# Mutations in a minibinder against a Lentzea ABFB domain protein

The target is an alpha-L-arabinofuranosidase B (ABFB) domain-containing protein from Lentzea: MKVLAFAALLSTTVVAPVQEFSFEAEANARPVHSRSANWSAPAEEIRVGLRRSDNTIRIHAEHNGLQDYILVELSRHDGQLITAGSYDDEKVTVFGDGFVCTDDTAGFTVDRVEYNADGWTDVFAASITHTCGDQPFNAFRARVDFHR

The starting design is a 76-residue minibinder: SEEGEEMFRLVEVNVEELKALLEEVKREGVSERLVPLLKHTIKTAEGGRIPKVEYRILKYHTAVYRKMLAEKYARQ

The predicted pose of the binder on its target:
């Protein structure tokens, strides 16, 4: 029993970086179409940052460079900083394949976020739902787990 | 990461040139992708600056547009 507790304590003394971006796009989702993937460092590049002028969190994920990229911007309509919690009427913009589409009634749930003084996020863990247009089956769902 | 820091750094763009390019792209009609991208960039450029990641995306798709345009006129 004490050996298991000791092993659990050892497992928490070193936190490895996590840089993962996974998504699922329905048939009519835009700009990302009808596919899903799980992207993770070091094979893929995942970056998370903050635009301080309007408190937009930006998530940039690349698979094979600019040939396959997704950029997601999250912001609140009131311009406040995004903190941990659930949001169900906010703004998500998705870029991909040269297209851009904004969902002004998007939802996202932030499990964790930690900001640094230099305008980057050291930790961001969130689930995001985005729709573009009014066609059925148009949802783009993403999960980001980013920890330096 | 240091890569993330570099990609969100602001770089300068000429907004008037972007507006002129937007009008050209709409007139030529060969690229659906570049129209909404330019509209977004123009709308959100703060003091003529955009994040480096957006500049890279814009530059890439502008090059694609120029290839498509050259192909269009080669067929005429």
């Amino acid at each position: 029993m004490k050996v298991l507790a000791f092993a659990a304590l050892l497992s928490t003394t070193v936190v490895a970086p996590v840089q993962e971006f996974s998504f699922e796009a329905e048939a009519n989702a835009r700009p990302v179409h009808s596919r899903s993937a799980n992207w993770s460092a070091p094979a893929e590049e995942i970056r998370v940052g903050l635009r301080r002028s309007d408190n937009t969190i930006r998530i940039h994920a690349e698979h094979n460079g600019l040939q396959d990229y997704i950029l997601v911007e999250l912001s609140r309509h009131d311009g406040q900083l995004i903190t941990a919690g659930s949001y169900d009427d906010e703004k998500v913009t998705v870029f991909g394949d040269g297209f851009v589409c904004t969902d002004d009634t998007a939802g996202f749930t932030v499990d964790r976020v930690e900001y640094n003084a230099d305008g980057w996020t050291d930790v961001f863990a969130a689930s995001i739902t985005h729709t573009c247009g009014d066609q059925p089956f148009n949802a783009f769902r993403a999960r980001v787990d980013f920890h330096r | 990461s240091e890569e993330g820091e570099e990609m969100f750094r602001l770089v300068e763009v000429n907004v008037e040139e972007l507006k002129a390019l937007l009008e050209e792209v709409k007139r030529e009609g060969v690229s659906e992708r570049l129209v909404p991208l330019l509209k977004h960039t123009i709308k959100t450029a703060e003091g003529g600056r955009i994040p480096k990641v957006e500049y890279r995306i814009l530059k890439y798709h502008t090059a694609v547009y120029r290839k498509m345009l050259a192909e269009k006129y080669a067929r005429q």

The site is a face of target strands with adjoining loops. It runs from a basic patch (R47, R51, R58), across the largely nonpolar Y69, L71 and F95, to the segment from D97 to V100.

All structures and binding effects described here are computed rather than measured. Each variant is made from, and compared with, the working design, meaning the best so far.

## H40->V

What happens when valine replaces H40 in binder helix 3?

Prediction: The mutation is deleterious. H40 rests on target F95, whereas the variant cannot be placed reliably on the target. A short, branched side chain may fit this helical position poorly.

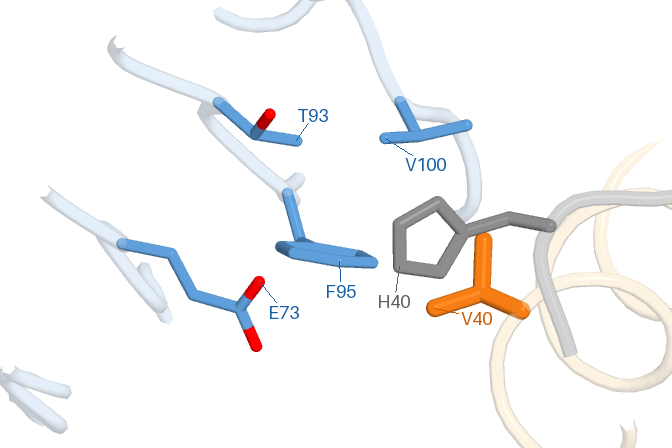
H40->V near target E73, T93, F95 and V100, with the old side chain gray, the new one orange and target residues blue. The close-ups each come from a single predicted structure, whose polar contacts are dashed; a bond that most other predictions lack is treated as absent in the text.

## G4->E

How does glutamate fare at G4 in binder helix 1?

Prediction: The effect is neutral. Glycine grazes target R47 and W120; glutamate lies more fully against R47, with no evident benefit.

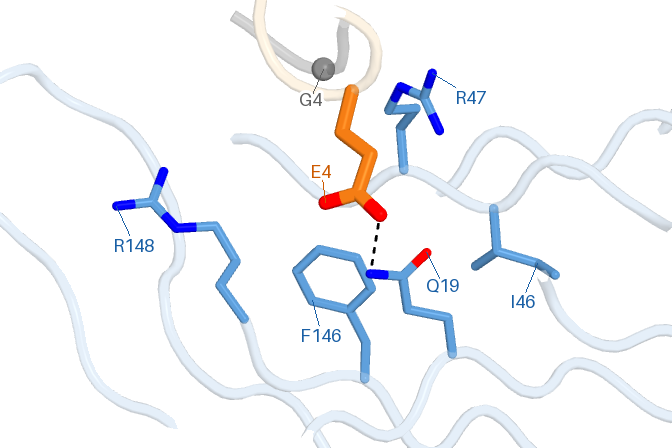
G4->E near target R47 and R148.

## S1->T

Does threonine at the binder's N-terminus matter?

Prediction: The variant comes out level. S1 has no lasting target contact and threonine only brushes target R148, so the interface hardly changes.

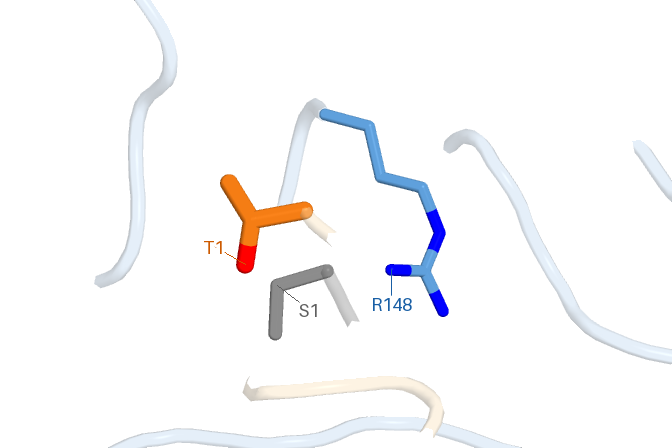
S1->T beside target R148.

## E46->H and E54->Y

What follows from replacing two binder glutamates, in a loop and in helix 4?

Prediction: The variant is predicted to bind far more tightly and becomes the working design. E46 hydrogen-bonds to target S53 but sits near the like-charged D54; H46 makes no persistent contact. E54 faces another acid, target E73, whereas Y54 hydrogen-bonds to it and lies against target L71, E73 and F95. Reduced repulsion and added nonpolar burial are plausible reasons, though this pair cannot apportion the credit.

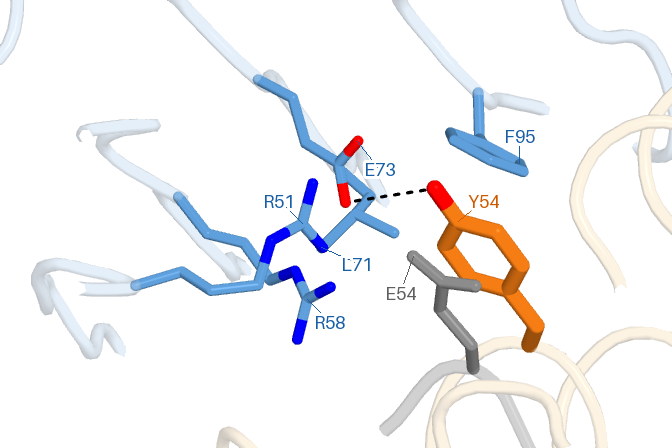
E54->Y among target L71, E73 and F95.

## V53->I and I57->L

Does exchanging aliphatic side chains in binder helix 4 change anything?

Prediction: The pair is neutral and is not kept. Position 53 still meets target R58, H60 and L71, and position 57 still meets Y69, suggesting that similar side chains do similar work here.

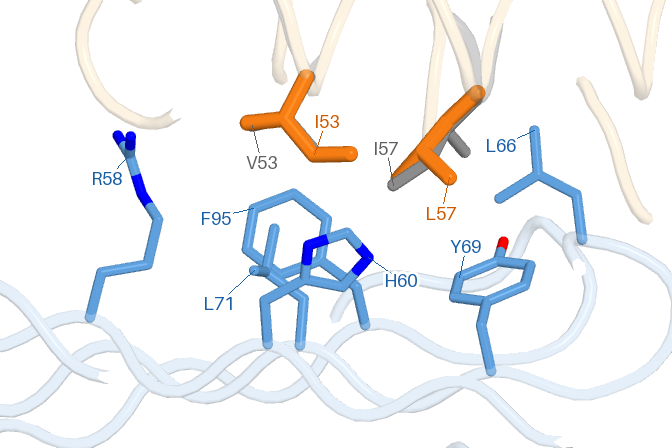
V53->I and I57->L near target R58, H60, Y69 and L71.

## F8->Q and Y60->L

How does the binder respond to replacing two aromatic rings?

Prediction: It is expected to bind far more weakly. F8 covers target G49, L50, R51 and R58; glutamine instead meets W120 and hydrogen-bonds to R58 and the G119 backbone. Binder Y60 contacts target L66 and Q67, while leucine reaches only L66. The new hydrogen bonds apparently cannot replace broad ring contacts, but either mutation could dominate.

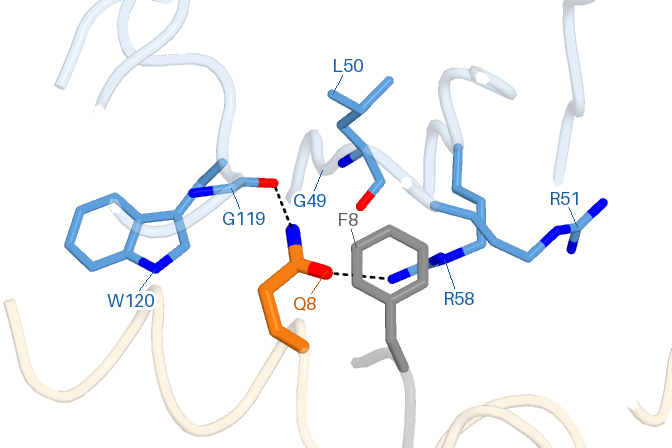
F8->Q near target G49, R58, G119 and W120.

## H61->M

What does methionine do at H61 in binder helix 4?

Prediction: The variant comes out far behind, with no dependable bound arrangement. H61 nestles against target Y69, D97 and G98, hydrogen-bonding to Y69 and the G98 backbone. Methionine lacks the ring nitrogens that make such bonds, a likely cause.

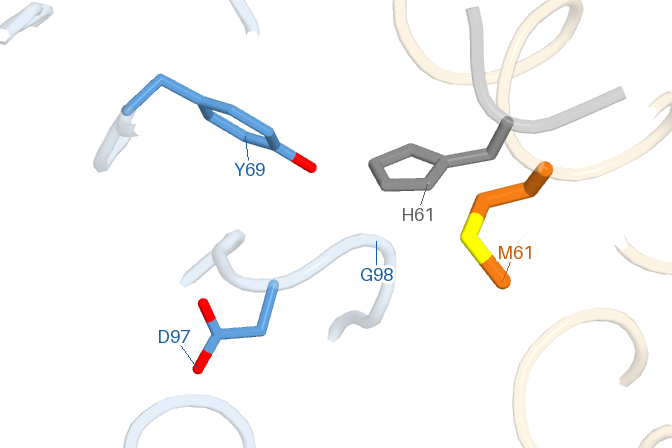
H61->M beside target Y69, D97 and G98.

## M7->E and F8->D

How do two acids in binder helix 1 fare opposite the basic patch?

Prediction: The variant is inferior by the score. M7 spans target R47, V48, G49 and R58; glutamate retains only R47 and approaches the acidic E45. Binder D8 forms a salt bridge with target R58 but gives up the ring's packing. Despite its charge, this patch seems to prefer nonpolar cover.

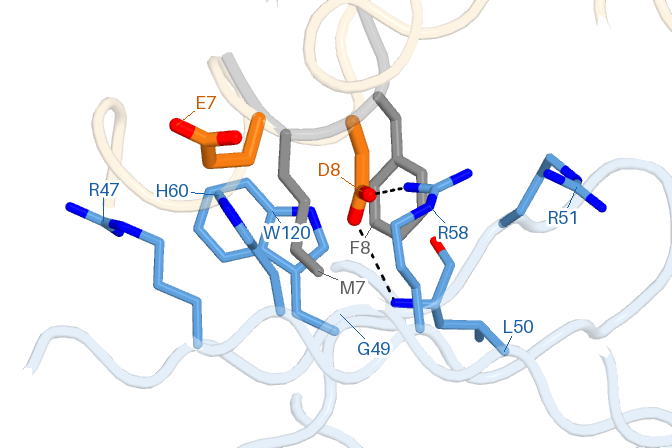
M7->E and F8->D near target R47, G49, R51 and R58.

## V53->F

What is the effect of phenylalanine at binder position 53?

Prediction: It is strongly deleterious. Valine fits against target R58, H60 and L71, while the variant yields no trustworthy complex. The rigid ring may be too bulky for this space.

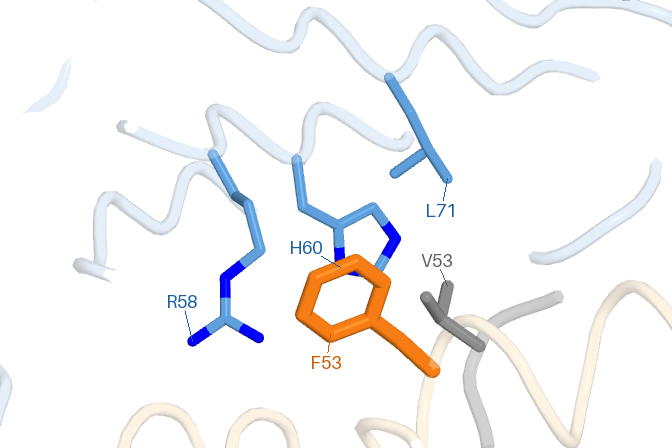
V53->F among target R58, H60 and L71.

## P36->S

What happens when serine replaces P36 in binder helix 3?

Prediction: The variant comes out ahead and becomes the working design. Proline only skims target F99 and V100; serine settles against F99 and hydrogen-bonds to the V100 backbone. That bond may explain the gain, and removing proline may also ease helical strain.

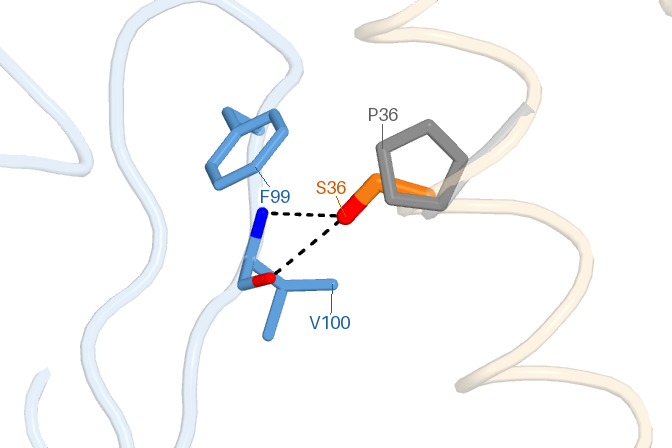
P36->S beside target F99 and V100.

## R33->G and Y54->D

How do glycine in binder helix 3 and aspartate in helix 4 act together?

Prediction: The pair is neutral and is not carried forward. Glycine gives up R33's salt bridge to target D97, while binder L37 gains contact with target G98, F99 and V100. Binder D54 trades tyrosine's packing and hydrogen bond for a salt bridge to target R58, and sits near the acidic E73. These changes could be individually small or could cancel.

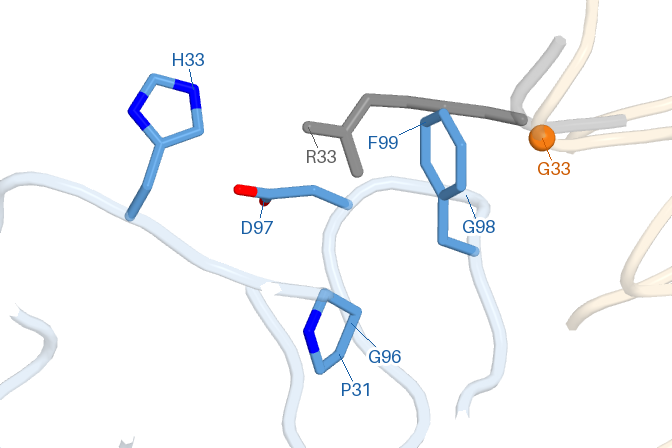
R33->G near target D97, G98 and F99.

## F8->D

What does aspartate at binder position 8 do alone?

Prediction: The variant is predicted to bind more weakly. Aspartate scarcely reaches target L50, R51 and R58, which the ring covers, and binder M7 loses target V48 and G49. This mutation could therefore account for the earlier result with M7->E.

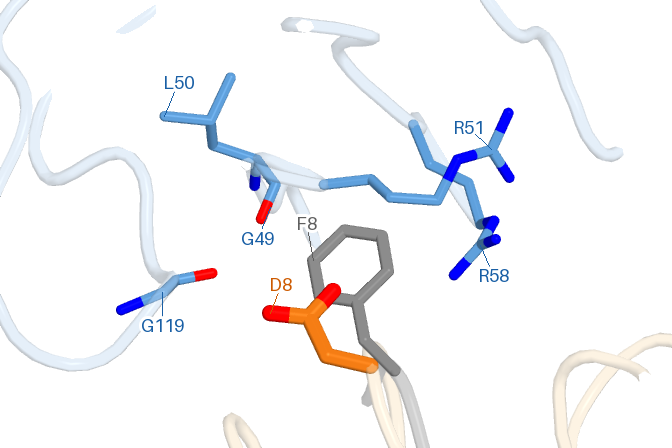
F8->D near target G49, L50, R51 and R58.

## R33->G

What does glycine at binder position 33 do alone?

Prediction: It is beneficial and joins the working design. Arginine's salt bridge to target D97 disappears, as does binder H61's hydrogen bond to target G98, but binder L37 again closes onto target G98, F99 and V100. Removing the long side chain seems to permit packing worth more than those bonds. By inference, Y54->D cancels this gain in the earlier pair.

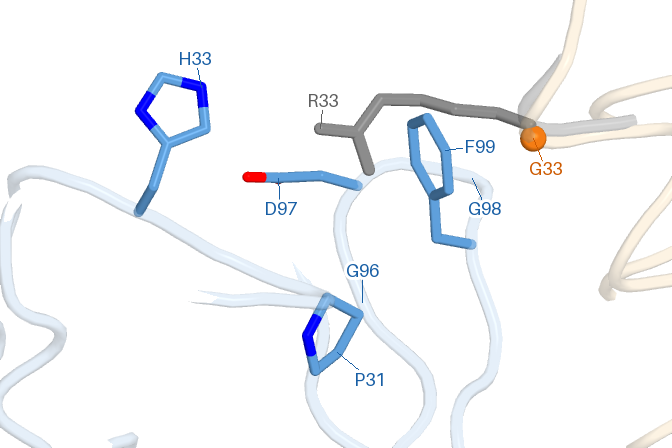
R33->G near target P31, D97, G98 and F99.

## V53->L

How does leucine compare with valine at binder position 53?

Prediction: They are about equal, so valine stays. Both touch target L71, and leucine exchanges target R58 for H60, apparently an even trade.

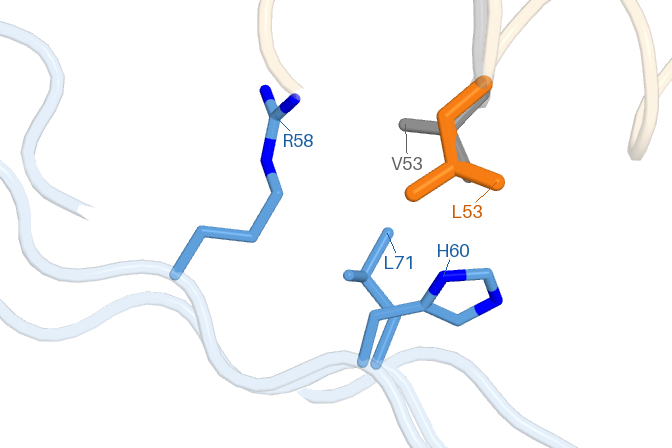
V53->L among target R58, H60 and L71.

## L37->R

What follows from arginine at L37 in binder helix 3?

Prediction: The variant is far inferior by the score, and its placement is uncertain. Leucine lies against target F95, G98, F99 and V100, a mostly nonpolar surface where burying a charge is probably costly.

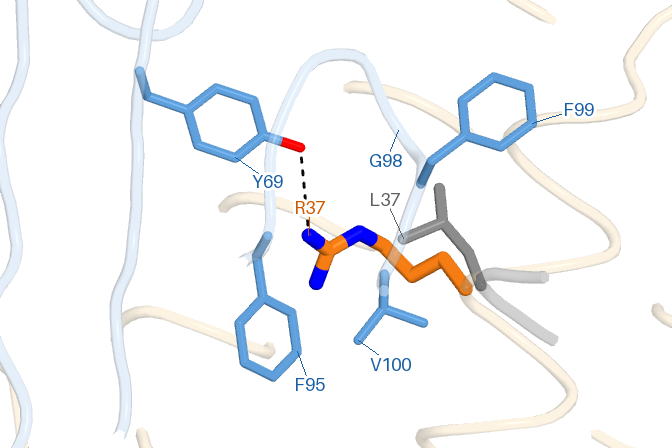
L37->R near target F95, G98, F99 and V100.

## H40->Q

How does glutamine fare at binder position 40?

Prediction: It is neutral and is not retained. Like histidine, it contacts target F95 and V100, suggesting that reach matters more than the ring.

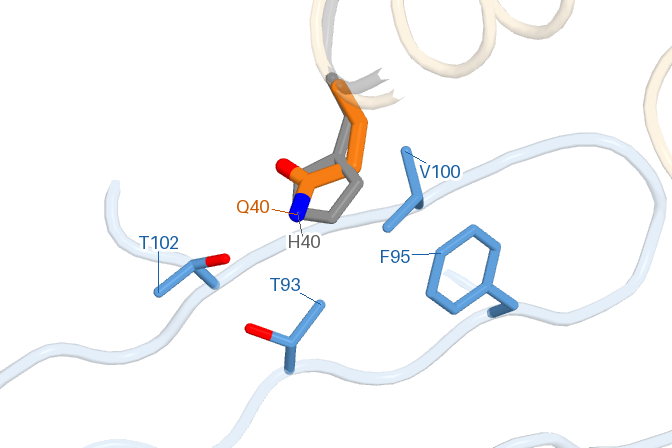
H40->Q near target F95 and V100.

## E3->V and G33->Q

What do valine in binder helix 1 and glutamine in helix 3 do together?

Prediction: The variant comes out behind. Both new side chains make fuller contact than the old, V3 with target R47 and Q33 with target G98 and F99. However, binder L37 loses target F99, and binder I57 loses target F95. A side chain at 33 may again obstruct L37, although E3->V could contribute.

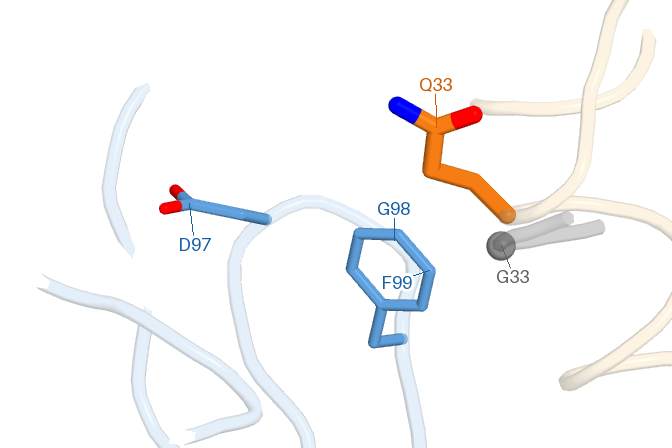
G33->Q beside target D97, G98 and F99.

## E32->Y

Does tyrosine at E32 in binder helix 3 make a difference?

Prediction: The variant ties, and E32 stays. Glutamate leans on target F99 while tyrosine hardly meets it, so this contact seems to count for little.

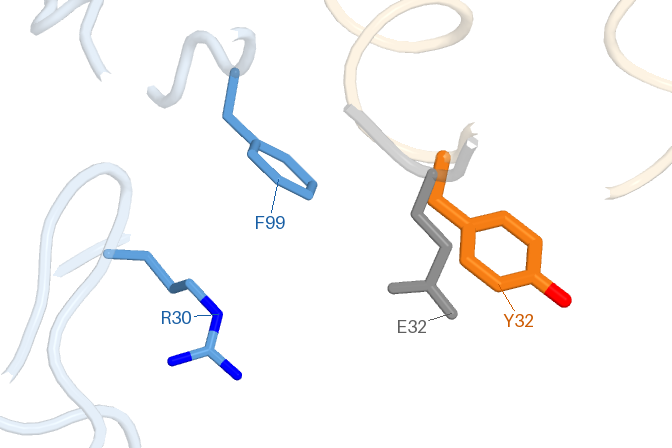
E32->Y near target R30 and F99.

## H40->Y and V53->L

How does tyrosine at binder position 40 combine with leucine at 53?

Prediction: Computed binding is about the same, and neither mutation is kept. Tyrosine preserves histidine's contacts with target F95 and V100 and adds T93, while leucine again swaps target R58 for H60. Binder I57 loses target F95, as with V53->L alone.

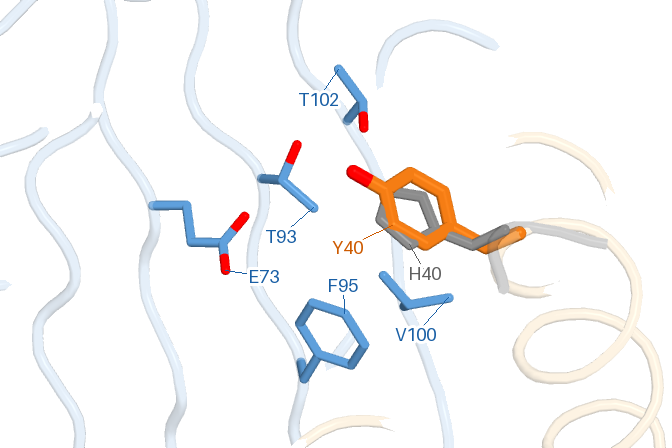
H40->Y near target T93, F95 and V100.

## The resulting design

The best design carries R33->G, P36->S, E46->H and E54->Y and is predicted to bind far more tightly than the start: SEEGEEMFRLVEVNVEELKALLEEVKREGVSEGLVSLLKHTIKTAHGGRIPKVYYRILKYHTAVYRKMLAEKYARQ

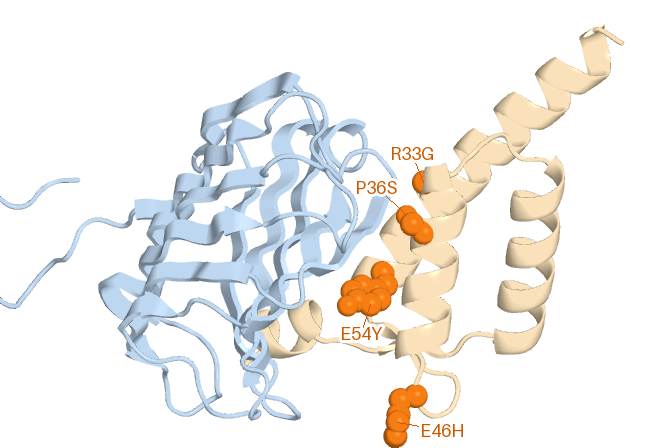
The final complex, with the target pale blue, the binder pale orange and side chains that differ from the start as orange spheres.

## What this target wants from a binder

At the target's basic patch, the predictions favor nonpolar cover from binder M7 and F8 over acids. In helix 3, they favor glycine at 33, which seems to let L37 reach target G98 through V100, and serine at 36 to bond with the target backbone. Binder position 40 accepts histidine, glutamine or tyrosine against target F95.

In helix 4, the predictions favor aliphatic residues at 53 and 57, tyrosine at 54 to cover target L71 and F95 while bonding to E73, and histidine at 61 to bond with target Y69. Binder R56 and Y60 complete the interface around target L66, though neither is tested alone.

They disfavor acids at binder positions 8 and 54, arginine at 37, valine at 40, phenylalanine at 53, methionine at 61 and probably long side chains at 33.